Nanobody Design Against an EthD Domain Protein

The target, an EthD domain-containing protein from Hypocreales: MSYVVTVLYPHREGATFDHKYYLDKHMPLVDRHWKPAGLQKWEIVDFDFSADGKAPQFSVAAVLTWKDEESSKAALAGPGGAEIVGDIVKFSSEQPIIIAGRLAATG

The starting nanobody: QVQLQESGGGLVQAGGSLRLSCAVSGSISSIYLNGWYRQAPGKQREFVASIFSDGSTVYRDSVKGRFTISRDNAKNTVYLQMNSLKPEDTAVYYCNALALAYSPGDGGGNYWGQGTQVTVSS

Backbone model:
Amino acid sequence: MSYVVTVLYPHREGATFDHKYYLDKHMPLVDRHWKPAGLQKWEIVDFDFSADGKAPQFSVAAVLTWKDEESSKAALAGPGGAEIVGDIVKFSSEQPIIIAGRLAATG
Amino acid sequence: QVQLQESGGGLVQAGGSLRLSCAVSGSISSIYLNGWYRQAPGKQREFVASIFSDGSTVYRDSVKGRFTISRDNAKNTVYLQMNSLKPEDTAVYYCNALALAYSPGDGGGNYWGQGTQVTVSS
């Protein structure tokens, strides 16, 4: 059963996010470690709209679809996980919020 | 900054048990993953077990059913209970913590202890 890990980078005044580094360096690092470990796809969302008329609460999301929960947790716990999480400081001033769950439905 | 101190290693006969402890201090509220790794002479360091902040655990296949990782939040201590030990388990065991740290030069919040020797005799 597919398992989806969503990484949310908070938006706030003064926050920085280096999109070029993220796509040119960080995501290839993710591919190298996690695609072989069961990561099926990743999708990056750059938020630019909030229905309440305010700045979005988050600036960027990474949506990571894994083969199953076991694979996702094993990959995050392994040495690739330490390297990938340790790389976040190079592109984001903000600590991400990480939430995850099973893919319950598609339409 | 996080500091890790392992203890509990030693010499044990095959089939025996040991309990490793890892005392965690410093900025511990940002830690989301604690783990144990091991390194035998002439081999690469390998994953053993991890525990997430929600209590879920991951184990290397070769230790499943024999090893148990746990965490005592009141004591800020991570444990590795090792049962049914085999000579192949002989290694230096390292405690690890991953934190969502936000500091330049912090290495991204990846912290290691100094290691504790476990020797399993046949």

The target's site is mostly helical, running from Glu69 to Val89, with loop residues Gln95 and Pro96 and strand residue Ile98 alongside. Numbering is sequential along each chain and follows no antibody scheme. All structures and outcomes here come from computation, not from experiment. The starting design, which has no reliably modelled placement on the target, serves as the first running best.

What does F52W, in the binder's CDR2, do? Predicted binding stays about the same. Neither aromatic ring gives a dependable pose, so there are no contacts to compare, and Phe52 stays.

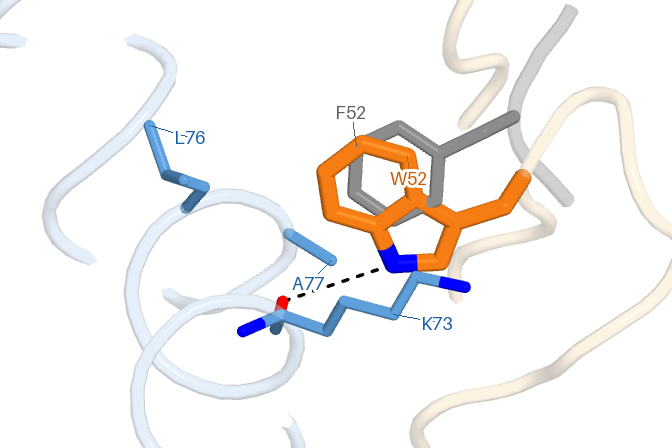
F52W near target Lys73, Leu76 and Ala77, with the old side chain gray, the new one orange and the target's residues blue. Throughout, dashed lines are the polar contacts of just the one model drawn; only those that persist from model to model count as bonds in the text.

How does F52D fare at the same position? The calculation disfavors it, and Phe52 is kept. An acid may suit this spot less than a hydrophobic ring does, but with both poses uncertain, no contact supports that guess.

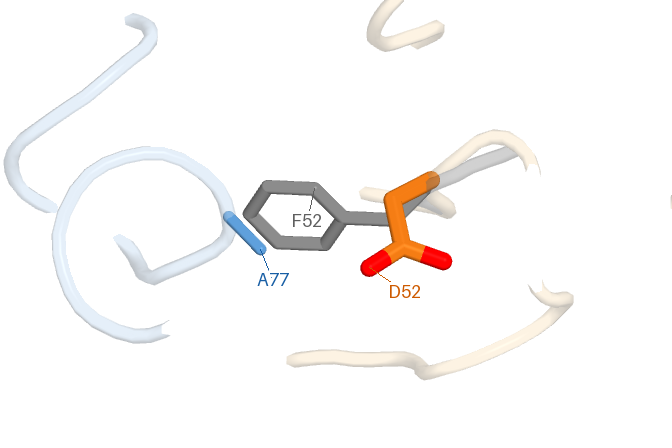
F52D near target Ala77, with the old binder laid onto the new pose.

What follows from S56F, also in CDR2? This mutant is predicted to bind better and becomes the running best. The nanobody now has a credible pose, with Phe56 lying against target Glu70 and Lys73. Both are charged at the tip, but their hydrocarbon stems can support a flat ring, probably an anchor that little serine could not provide.

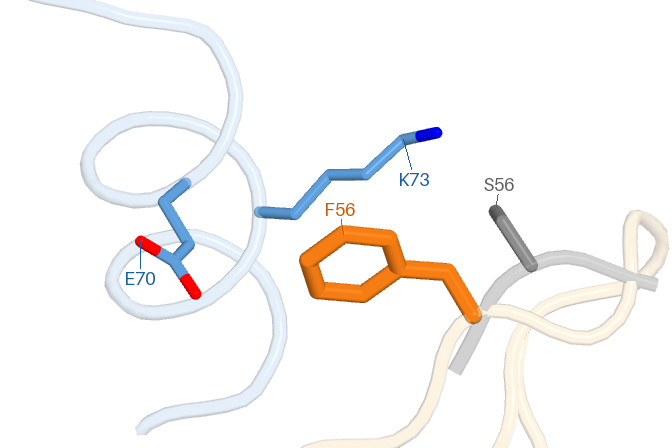
S56F with target Glu70 and Lys73.

What is the effect of G109T in CDR3? The calculation shows no real preference, so Gly109 remains. The glycine has no consistent partner, and threonine only grazes target Val85 and Gly86. Meanwhile, binder Phe47 loses contact with target Ala77.

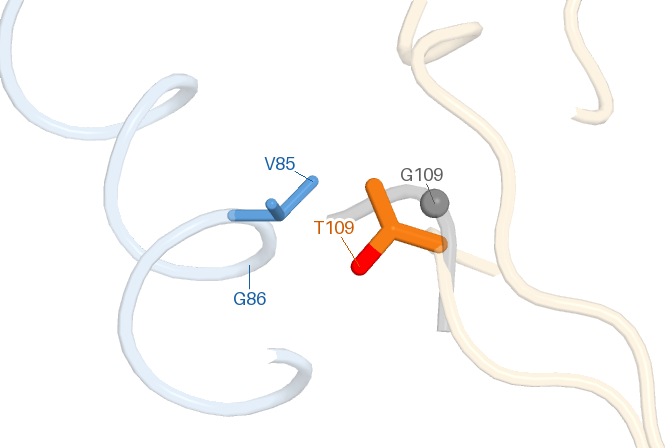
G109T with target Val85 and Gly86.

How does F56L compare with the running best? It is predicted to bind worse and is dropped. The ring's contacts with target Glu70 and Lys73 give way to an uncertain pose. Leucine is hydrophobic too, so the ring's breadth or flatness seems to matter.

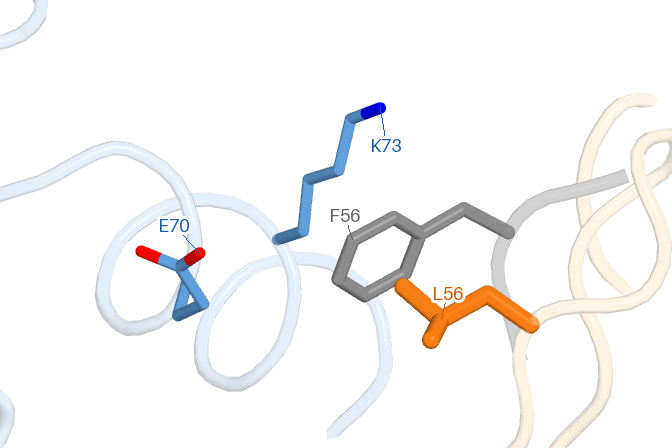
F56L with target Glu70 and Lys73.

What happens with D54S in CDR2? The change is disfavored by the calculation, and Asp54 stays. The aspartate forms a salt bridge with target Lys73 while sitting near the like charge of target Glu69. Serine removes both attraction and repulsion, and the pose becomes unreliable, suggesting that the attraction counts for more.

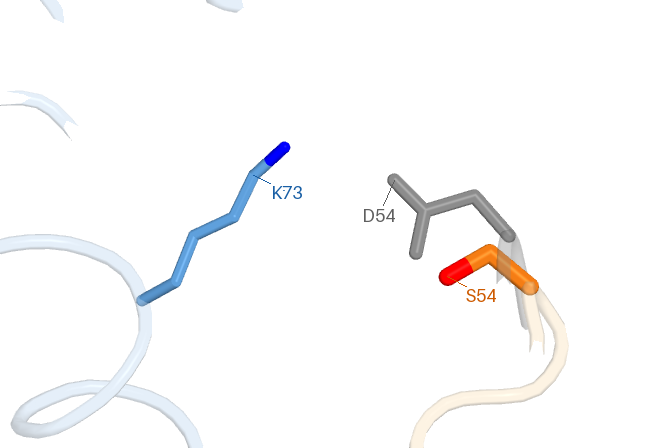
D54S with target Lys73.

Where does L98P, in CDR3, leave the design? Predicted binding is essentially unchanged, and Leu98 is retained. The leucine touches target Ala82, whereas proline meets Val85 in a shifted pose. Binder Tyr37 picks up Ala82 and binder Phe47 reaches target Gly78 and Pro79, but binder Tyr32 loses target Leu76 and Val85. These gains and losses may cancel.

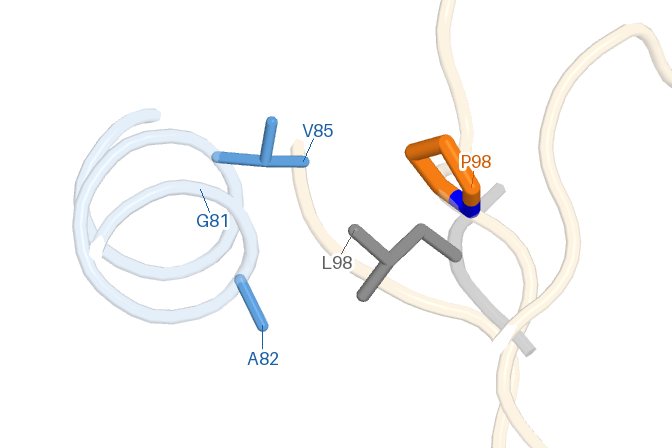
L98P with target Gly81, Ala82 and Val85.

What about Y32L in CDR1? The calculation favors it, and it is carried forward. Tyrosine contacts target Leu76 and Val85, and leucine only Val85. However, binder Leu33 now reaches Leu76, and binder Leu98 gains both Leu76 and Val85. The smaller side chain apparently lets its neighbors settle onto this hydrophobic patch.

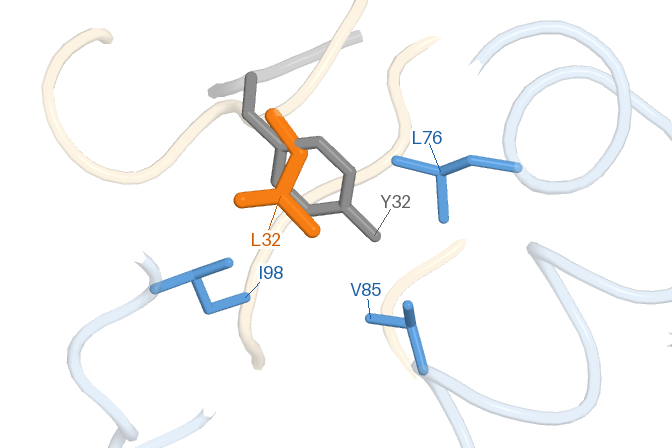
Y32L with target Leu76, Val85 and Ile98.

How does L98M perform? Predicted binding is worse, so the leucine stays. Methionine meets the same target residues: Leu76, Gly81, Ala82 and Val85. Elsewhere, binder Leu100 gains target Ile98 while binder Leu32 loses Val85. The contacts do not clearly explain the result, though methionine is more flexible than either leucine or proline and may cost more to hold still.

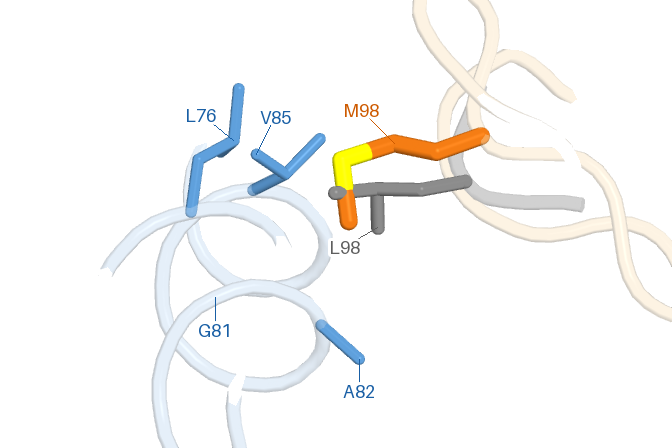
L98M with target Leu76, Gly81, Ala82 and Val85.

What does F56L do now that the binder carries Leu32? It is again predicted to bind worse, and Phe56 is kept. The ring spans target Glu69, Glu70 and Lys73, while leucine reaches only Lys73.

The pose also shifts. Binder Phe47 gains target Gly78 and Pro79, binder Ser50 hydrogen-bonds to the backbone of target Ala77, and binder Asp54 moves away from Glu69. Against that, binder Leu32 and Leu100 lose target Val85 and Gln95, respectively. The new contacts seem not to replace the broad ring.

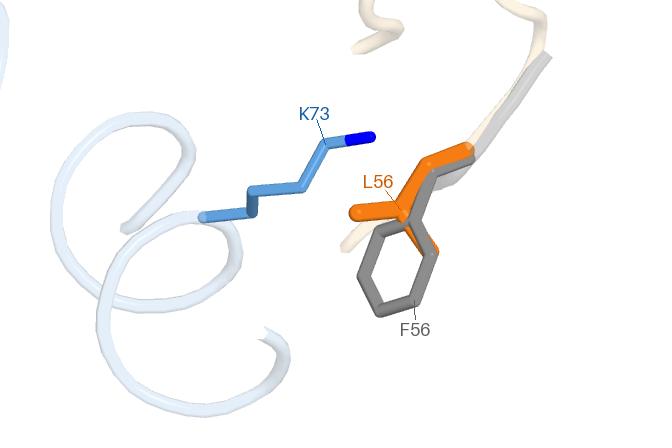
F56L with target Lys73, the old binder laid onto the new pose.

What comes of A101P in CDR3? The mutant is favored by the calculation and takes over as the running best. Alanine only brushes target Val89. Proline rests against it, and the binder's backbone at this position forms a hydrogen bond to target Gln95. Proline's ring adds nonpolar surface and restricts the backbone, which may hold the loop in a suitable shape.

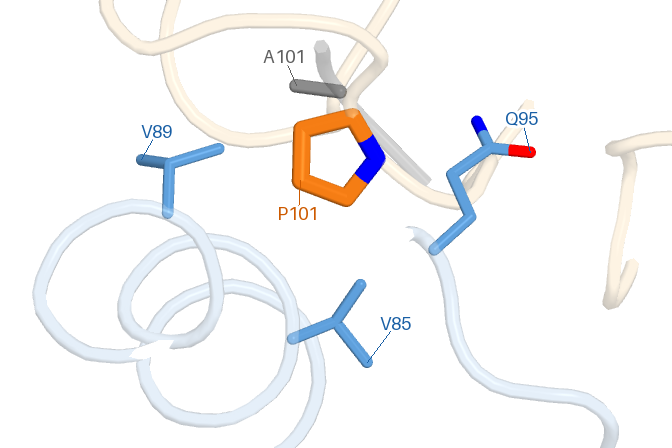
A101P with target Val85, Val89 and Gln95.

How is L33K, in CDR1, judged? It is predicted to bind worse, leaving Leu33 in place. Both side chains contact target Leu76 and Ala77, so the partners alone do not explain it. A likely cost is bringing lysine's charge onto a nonpolar surface that cannot compensate for lost water.

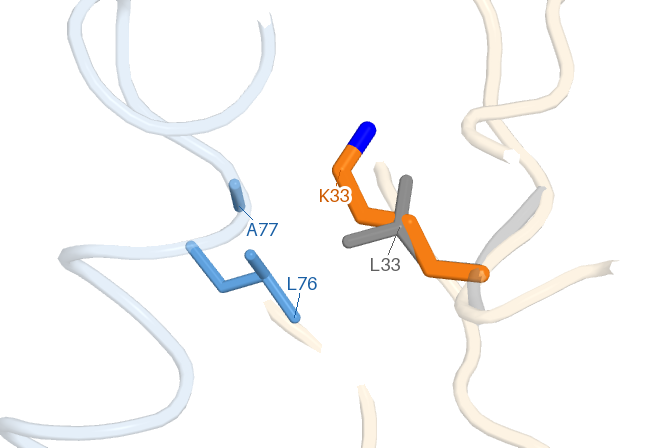
L33K with target Leu76 and Ala77.

What does V58L do in CDR2? Predicted binding improves, and the change joins the running best. Valine reaches only target Ala74, while the longer leucine also meets Glu70 and Lys73, the pair beneath binder Phe56. Wider coverage of this helix appears to outweigh a lost contact between binder Leu32 and target Val85.

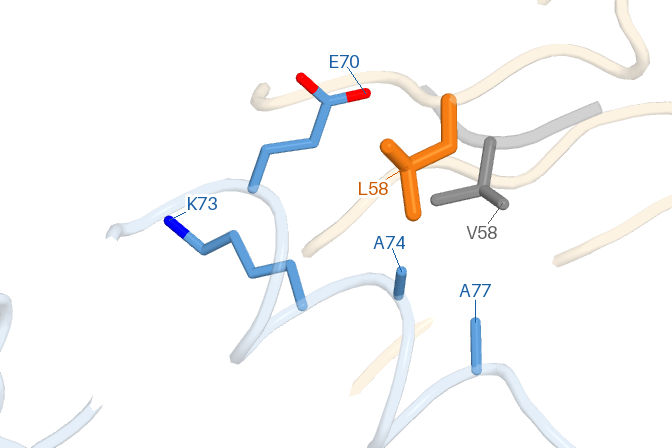
V58L with target Glu70, Lys73, Ala74 and Ala77.

How does the design respond to D54H? It is predicted to bind far worse, and Asp54 is retained. The salt bridge to target Lys73 disappears, and histidine finds no lasting partner. As the pose moves, binder Leu58 loses Lys73 and binder Pro101 loses its backbone hydrogen bond to target Gln95. Taken with the serine mutant, this suggests that the charge pair helps position the whole nanobody.

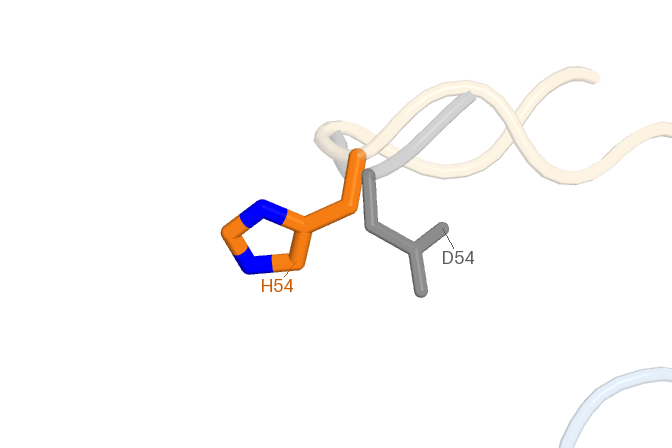
D54H, with the old binder laid onto the new pose and no target residue near enough to draw.

What is the result of N110F in CDR3? The calculation rates it about level with the running best, so Asn110 stays. Asparagine and phenylalanine both touch target Ala82, and the larger ring finds no additional partner.

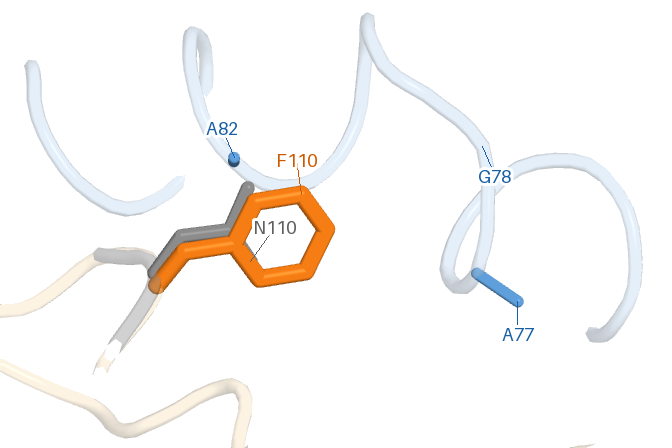
N110F with target Ala77, Gly78 and Ala82.

What does L33V do? It makes little difference to predicted binding and is not adopted. The shorter valine keeps target Leu76 but gives up Ala77. Alongside the lysine mutant, this suggests that nonpolar character matters more here than reach.

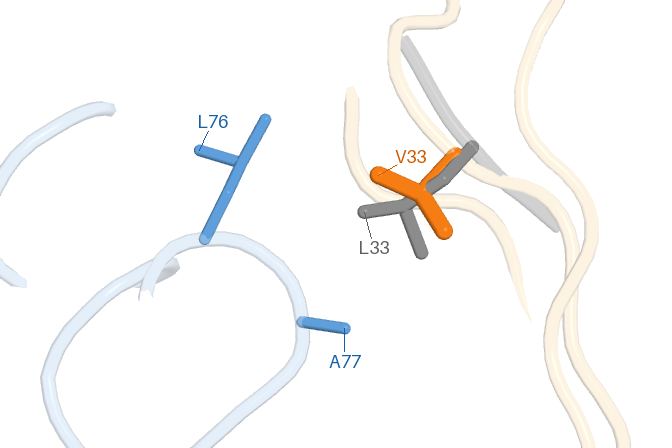
L33V with target Leu76 and Ala77.

The best design overall carries Y32L+S56F+V58L+A101P. It is predicted to bind far better than the start, with a confidently modelled interface.

Its sequence: QVQLQESGGGLVQAGGSLRLSCAVSGSISSILLNGWYRQAPGKQREFVASIFSDGFTLYRDSVKGRFTISRDNAKNTVYLQMNSLKPEDTAVYYCNALALPYSPGDGGGNYWGQGTQVTVSS

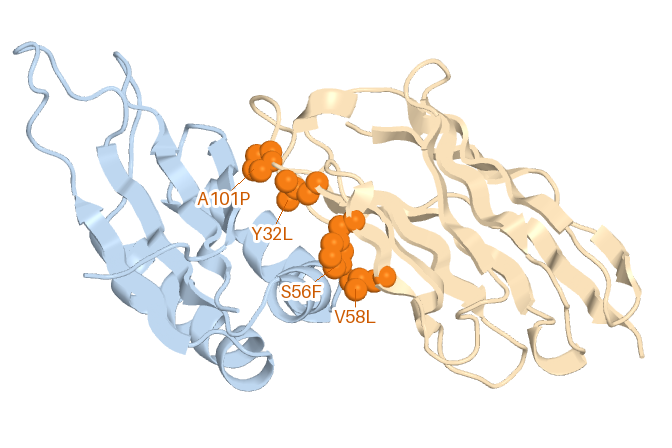
The whole final complex, with the target pale blue, the binder pale orange and side chains that differ from the start as orange spheres.

Against the target's charged helical face, from Glu69 to Ala74, the predictions favor an aromatic ring at binder position 56, leucine over valine at 58, and aspartate at 54 to pair with target Lys73. Binder Phe52 bridges from that lysine to target Leu76.

On the hydrophobic patch around target Leu76, Ala77, Ala82 and Val85, they favor compact nonpolar side chains: leucine at binder position 32, leucine or valine at 33, and leucine at 98, where proline is comparable in an earlier background. Further along, they favor proline at binder position 101, which in the final model meets target Ile88 and Val89 and hydrogen-bonds through its backbone to Gln95. Binder Leu100 covers target Gln95, Pro96 and Ile98, and binder Ser30 and Tyr37 hydrogen-bond to Gln95 and the Ala77 backbone, though none of these three is tested by a change.

The calculation argues against giving up the binder's acid at 54 or its ring at 56, and against lysine at 33, aspartate at 52 or methionine at 98. The larger side chains tried at 52, 109 and 110 bring no predicted gain.